The target is an SCP2 domain-containing protein from a Lokiarchaeota archaeon.

Target sequence, possibly a single domain: MPNSNEVNKVVTAQEVFDLMATAFNKDEALKLNKKVVVQYNVLGDGGGKWQMVLENGAYKINPGDSIPDATCTLTYDSLESFMGLRTGELGAIKAFTSGKVKFAGDRKIIQDVGKIFPAGKKK

Starting minibinder: SEEEEEEDEELNEEEEREMRRLERQLVELAERLEEKVEEARRGIDVEEEIEELKRRIRRLMRILASRFGRNKRARDLLFVFKEGLKKLQ

All structures and effects on binding here are computed predictions, not measurements.

Problem: What does changing binder valine 27 to serine, aspartate 76 to tyrosine and lysine 87 to tyrosine do to predicted affinity?

Solution: It reduces it greatly, so the starting design stays. Val27 originally packs against target Thr97, while Asp76 lies against target Phe96 and Phe103 and forms a salt bridge with Arg107. Lys87 only grazes the target. Lost packing or a lost charge pair could matter, but the variant has no reliable pose to show which.

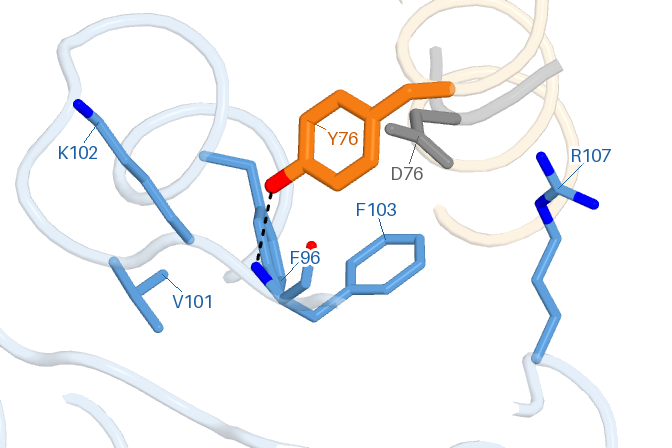
Binder aspartate 76 to tyrosine near target Phe96, Phe103 and Arg107, with the old side chain gray, the new one orange and target residues blue. In every panel, a dashed line is a polar contact in that particular model; the text counts only contacts that most of the models share.

Problem: Would one expect weaker predicted binding from changing binder arginine 75 to tyrosine?

Solution: Yes, weaker binding is predicted, and the edit is dropped. Arg75, on helix 3, sits near the like charge of target Arg107. Tyrosine removes that charge and packs against Arg107, which sounds favorable, so the contacts do not explain the loss.

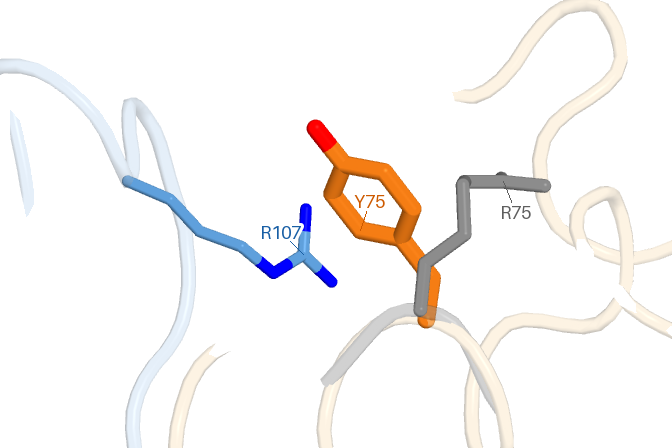
Binder arginine 75 to tyrosine beside target Arg107.

Problem: For tighter predicted binding, is a variant with binder arginine 73 to tryptophan, aspartate 76 to asparagine and glycine 84 to glutamate worth synthesizing?

Solution: Likely so. Predicted binding improves, and this becomes the best design so far. Trp73 meets target Phe96 as arginine did, but with a broad aromatic face. Asn76 still lies against target Phe96 and Phe103, trading the Arg107 salt bridge for a hydrogen bond. Glu84 packs against target Ala92 and Ile93, where glycine only brushed Ile93. Binder Val80 also reaches Ala92, and binder Lys72 no longer sits close to the like-charged Arg107. Fuller coverage of this nonpolar patch may explain the gain, though no single edit can be credited.

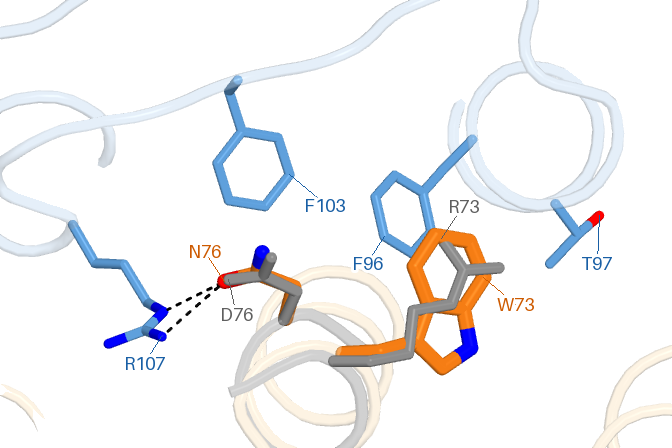
Binder aspartate 76 to asparagine and arginine 73 to tryptophan, with target Phe96, Thr97, Phe103 and Arg107.

Problem: Is changing binder glutamate 2 to alanine, phenylalanine 81 to tyrosine and glutamate 84 to lysine a help, a hindrance or neither?

Solution: A large predicted hindrance, so the edits are discarded. Glu2 has no steady target contact, but Phe81 packs against target Ile93, and Glu84 against both Ala92 and Ile93. An added hydroxyl or reversed charge may suit that patch poorly, although the variant gives no dependable pose to check.

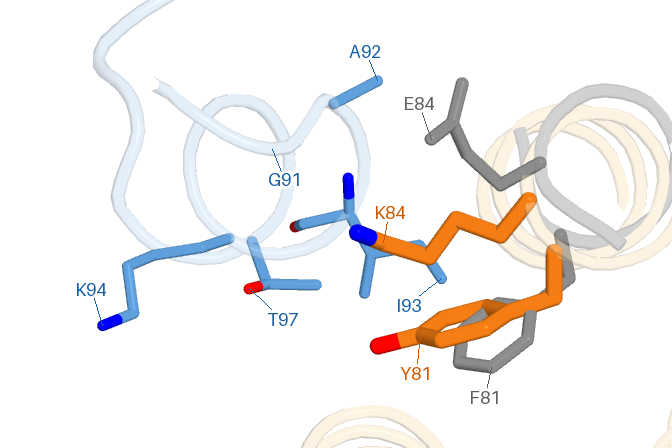
Binder glutamate 84 to lysine and phenylalanine 81 to tyrosine near target Ala92 and Ile93, with the variant laid onto the earlier design's pose.

Problem: True or false: changing binder glutamate 2 to glutamine, glutamate 6 to aspartate and tryptophan 73 to leucine alters predicted binding very little.

Solution: False; it deteriorates, and the variant is set aside. Position 2 still makes no lasting contact. The shorter Asp6 loses the salt bridge to target Arg107, and Leu73 still touches target Phe96 but offers less surface than tryptophan. Either change could contribute.

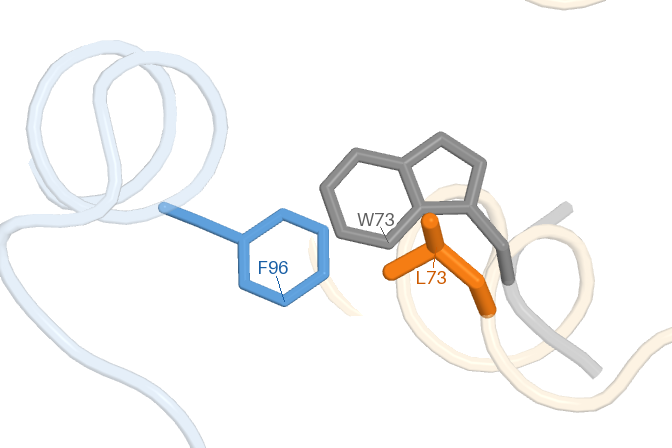
Binder tryptophan 73 to leucine beside target Phe96.

Problem: Is the variant with binder glutamate 2 to aspartate expected to bind worse than the best design so far?

Solution: No, they are predicted to be comparable, and Glu2 stays. This loop position goes from having no steady partner to lying near the like charge of target Asp106, at no apparent cost.

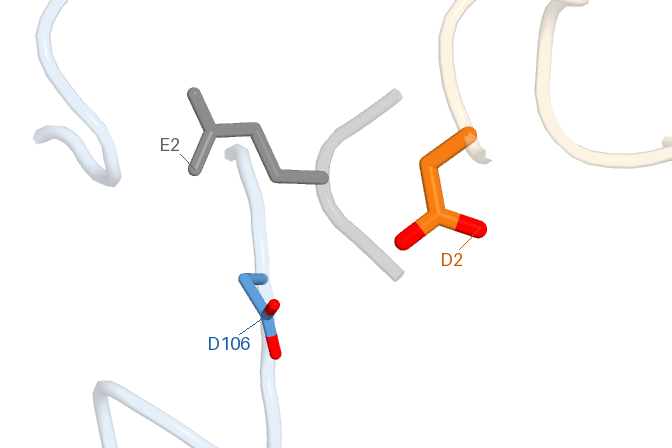
Binder glutamate 2 to aspartate near target Asp106, with the old binder laid onto the new pose.

Problem: What happens to predicted affinity on changing binder leucine 77 to methionine, glutamate 83 to glutamine and lysine 86 to leucine?

Solution: It falls sharply, and none is kept. Met77 packs against target Phe96 as leucine did, Gln83 retains the hydrogen bond and packing with target Gln111, and position 86 still only skims Gln111. These nearly unchanged contacts leave the drop unexplained.

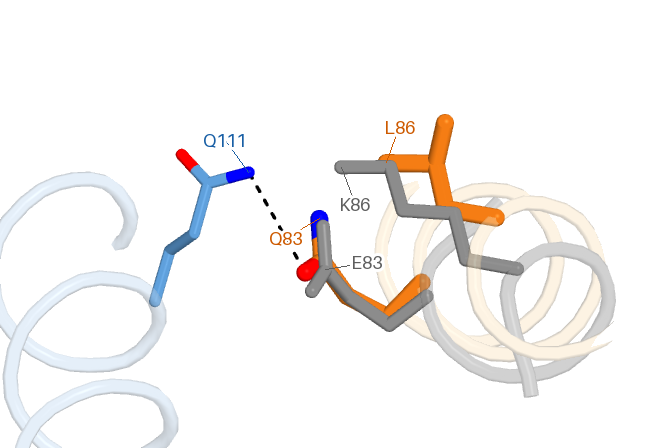
Binder glutamate 83 to glutamine and lysine 86 to leucine beside target Gln111.

Problem: Should one expect weaker predicted binding from changing binder glutamate 2 to leucine, glutamate 23 to tyrosine and arginine 75 to tryptophan?

Solution: Yes, far weaker binding is predicted, so the edits are dropped. Beforehand, Glu2 has no regular partner, Glu23 rests against target Thr97, and Arg75 neighbors target Arg107. The variant has no trustworthy pose. This result and the earlier tyrosine suggest that position 75 dislikes aromatic rings, but the other edits could be responsible here.

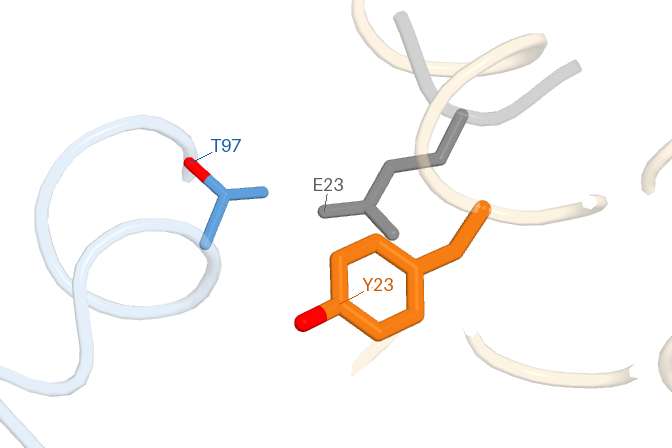
Binder glutamate 23 to tyrosine beside target Thr97.

Problem: Is the variant with binder glutamate 83 to serine worth making for tighter predicted binding?

Solution: Probably not; predicted binding looks unchanged, and Glu83 stays. Serine gives up the hydrogen bond and packing with target Gln111, while binder Glu34 gains a salt bridge to target Lys122. Either the lost contact matters little or the new one offsets it.

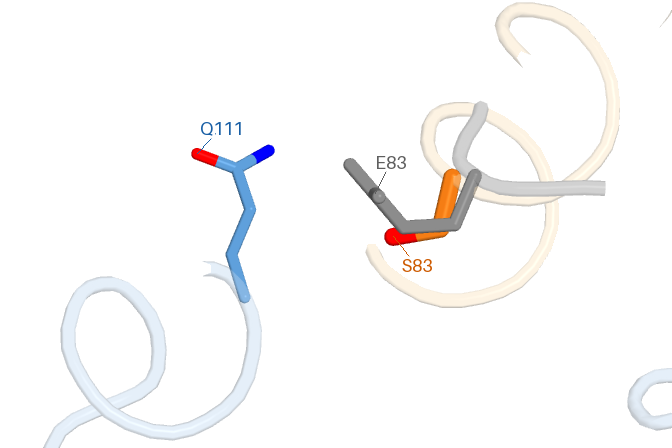
Binder glutamate 83 to serine near target Gln111.

Problem: What is the verdict on binder arginine 41 to alanine: help, hindrance or neither?

Solution: Neither, by prediction, so Arg41 remains. This helix 1 residue hydrogen-bonds to the backbone of target Lys122 in the starting design, but has no steady contact in the best design so far. Alanine has none either, so there seems little to lose.

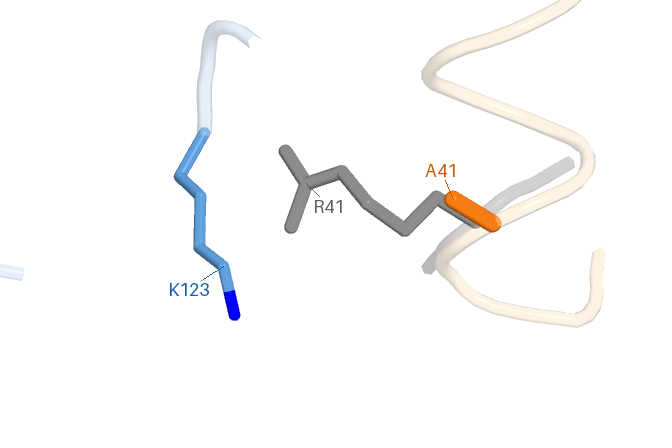
Binder arginine 41 to alanine near target Lys123.

Problem: True or false: binder lysine 72 to glycine changes predicted binding very little.

Solution: True, and the edit is not adopted. Lys72 only grazes target Arg107, and glycine makes no lasting contact, which suggests this side chain contributes little.

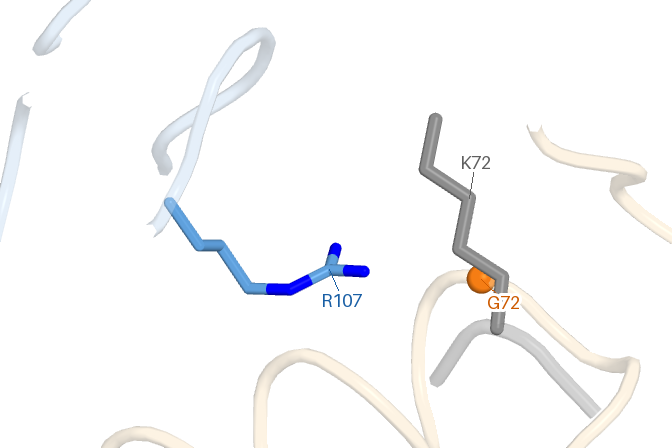
Binder lysine 72 to glycine near target Arg107.

Problem: Is the variant with binder alanine 30 to tryptophan expected to bind worse than the best design so far?

Solution: No, it is predicted to bind better, and Trp30 is carried forward. From helix 1, alanine scarcely reaches target Ile93, whereas tryptophan packs against it. The large ring probably buries more of this hydrophobic side chain, and here the gain belongs to one edit.

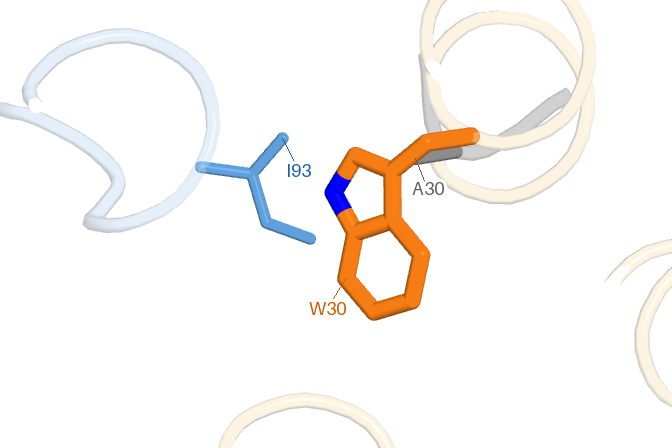
Binder alanine 30 to tryptophan beside target Ile93.

Problem: With Trp30 in place, what does binder glutamate 2 to aspartate do to predicted affinity?

Solution: It leaves it about the same, and Glu2 stays. Neither side chain engages the target steadily, so shortening it appears immaterial.

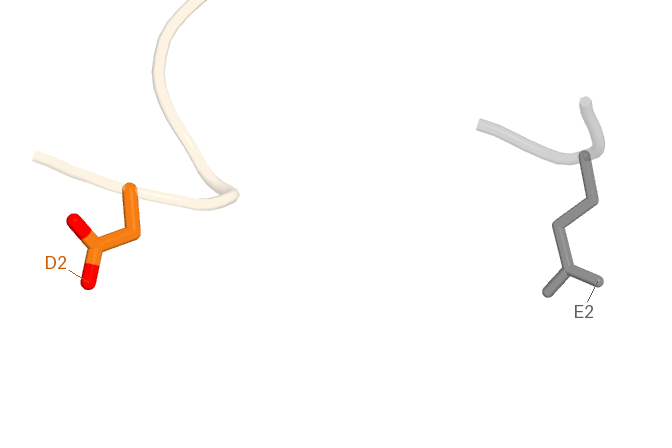
Binder glutamate 2 to aspartate, with the old binder laid onto the new pose and no target residue close enough to draw.

Problem: Would one expect weaker predicted binding from binder glutamate 38 to serine?

Solution: No, comparable binding is predicted, and Glu38 is retained. This helix 1 position has no steady target partner before or after, which probably makes its charge dispensable.

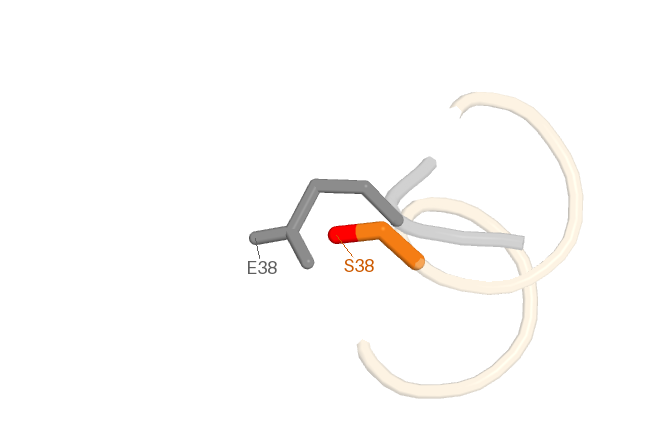
Binder glutamate 38 to serine, with no target residue close enough to draw.

Problem: For tighter predicted binding, is it worth synthesizing a variant with binder glutamate 2 to aspartate, glutamate 3 to aspartate and glutamine 89 to asparagine?

Solution: Probably not; predicted binding holds level, and the edits are left out. Each shortens a side chain at an end of the binder without altering its charge, and none of these positions holds onto the target in either form.

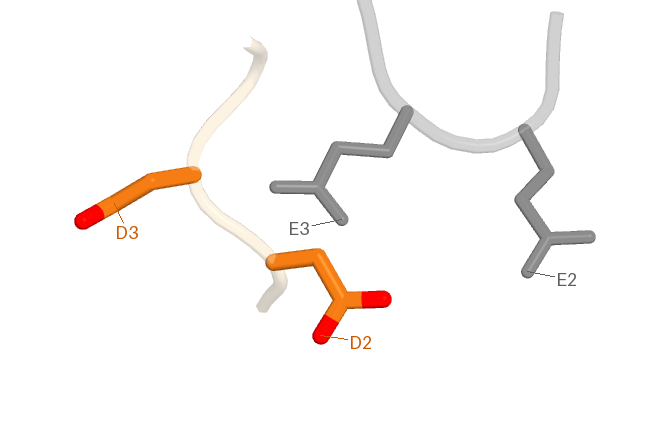
Binder glutamates 2 and 3 to aspartate, with the old binder laid onto the new pose and no target residue close enough to draw.

Problem: Does binder glutamate 83 to valine help predicted binding, hinder it or neither?

Solution: Neither, really, in the prediction, so Glu83 stays. Valine still packs against target Gln111 but cannot form the side-chain hydrogen bond. As with serine, that bond appears expendable.

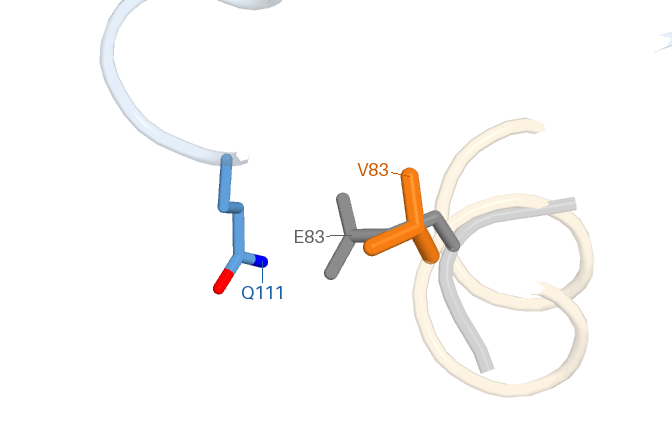
Binder glutamate 83 to valine beside target Gln111.

Problem: True or false: binder phenylalanine 79 to methionine has little effect on predicted binding.

Solution: True, and Phe79 is kept. Both side chains pack against target Phe103, Arg107, Ile110 and Gln111, so hydrophobic bulk may matter more than a ring. Nearby, binder Arg75 now packs against Arg107, Asn76 hydrogen-bonds to the Phe103 backbone, and Lys86 approaches the like charge of target Lys115. Binder Glu6 loses its salt bridge to Arg107, which is evidently not essential in this setting.

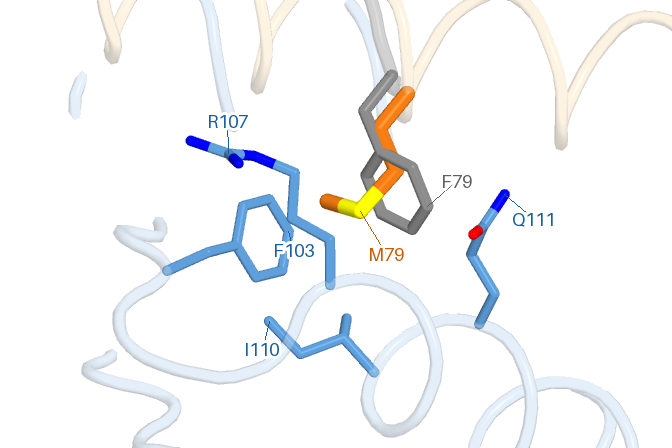
Binder phenylalanine 79 to methionine among target Phe103, Arg107, Ile110 and Gln111.

Problem: Is the variant with binder glutamate 83 to lysine expected to bind worse than the best design so far?

Solution: No, predicted binding is comparable, and the edit is not taken up. Lysine reverses the charge, loses the hydrogen bond and only brushes target Gln111. Since serine and valine are also tolerated, glutamine 83 seems an unlikely sole cause of the earlier steep drop.

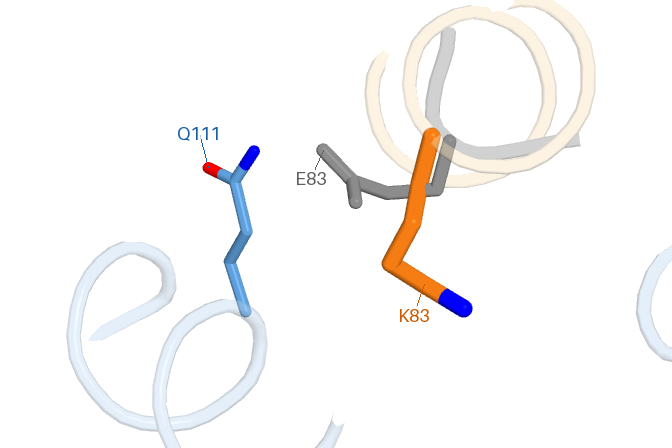
Binder glutamate 83 to lysine near target Gln111.

Problem: How does predicted affinity respond to changing binder arginine 32 to glutamine, alanine 74 to valine and glutamine 89 to asparagine?

Solution: It hardly moves, and the best design so far stands. None of these positions has a steady target contact before or after. Binder Glu23 stops packing against target Thr97, without evident penalty.

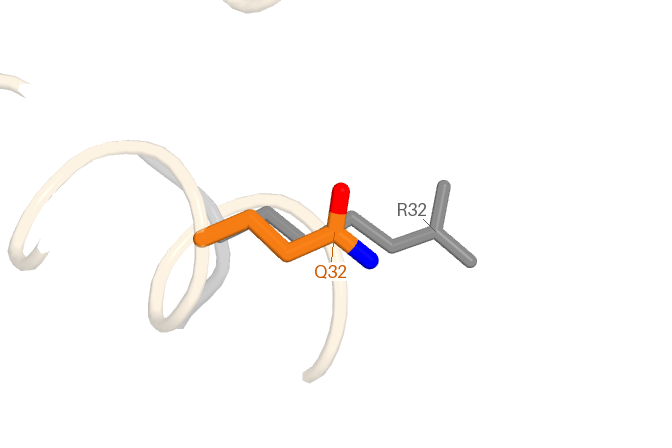
Binder arginine 32 to glutamine, with no target residue close enough to draw.

The best design overall carries alanine 30 to tryptophan, arginine 73 to tryptophan, aspartate 76 to asparagine and glycine 84 to glutamate. It is predicted to bind better than the starting design, with a confidently modelled interface.

Final sequence: SEEEEEEDEELNEEEEREMRRLERQLVELWERLEEKVEEARRGIDVEEEIEELKRRIRRLMRILASRFGRNKWARNLLFVFKEELKKLQ

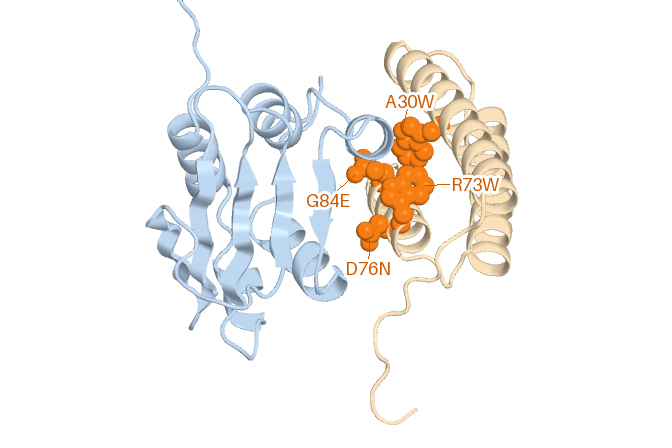
The final complex, with the target pale blue, the binder pale orange and side chains that differ from the start as orange spheres.

The predictions favor covering the target's nonpolar patch of Ala92, Ile93, Phe96, Phe103 and Ile110. Binder helix 3 does most of this through Trp73, Leu77, Val80, Phe81 and a bulky hydrophobic residue at 79, either phenylalanine or methionine. Asn76 adds packing and a hydrogen bond to target Arg107, and Glu84 lies across Ala92 and Ile93, though both are supported only together with Trp73. On helix 1, Val27 meets target Thr97, and a large ring at 30 against Ile93 gives the clearest individual gain.

The predictions disfavor tyrosine at binder position 75, and possibly tryptophan. They also counsel caution with Ser27, Tyr23, Leu73, Tyr76, Met77, Tyr81, Lys84 and Leu86, each seen only alongside other edits in variants predicted to bind worse. Binder position 83 accepts varied chemistry, and the edits tried at 2, 38, 41 and 72 bring no gain, so the models favor attention to close packing around target Ile93 and Phe96.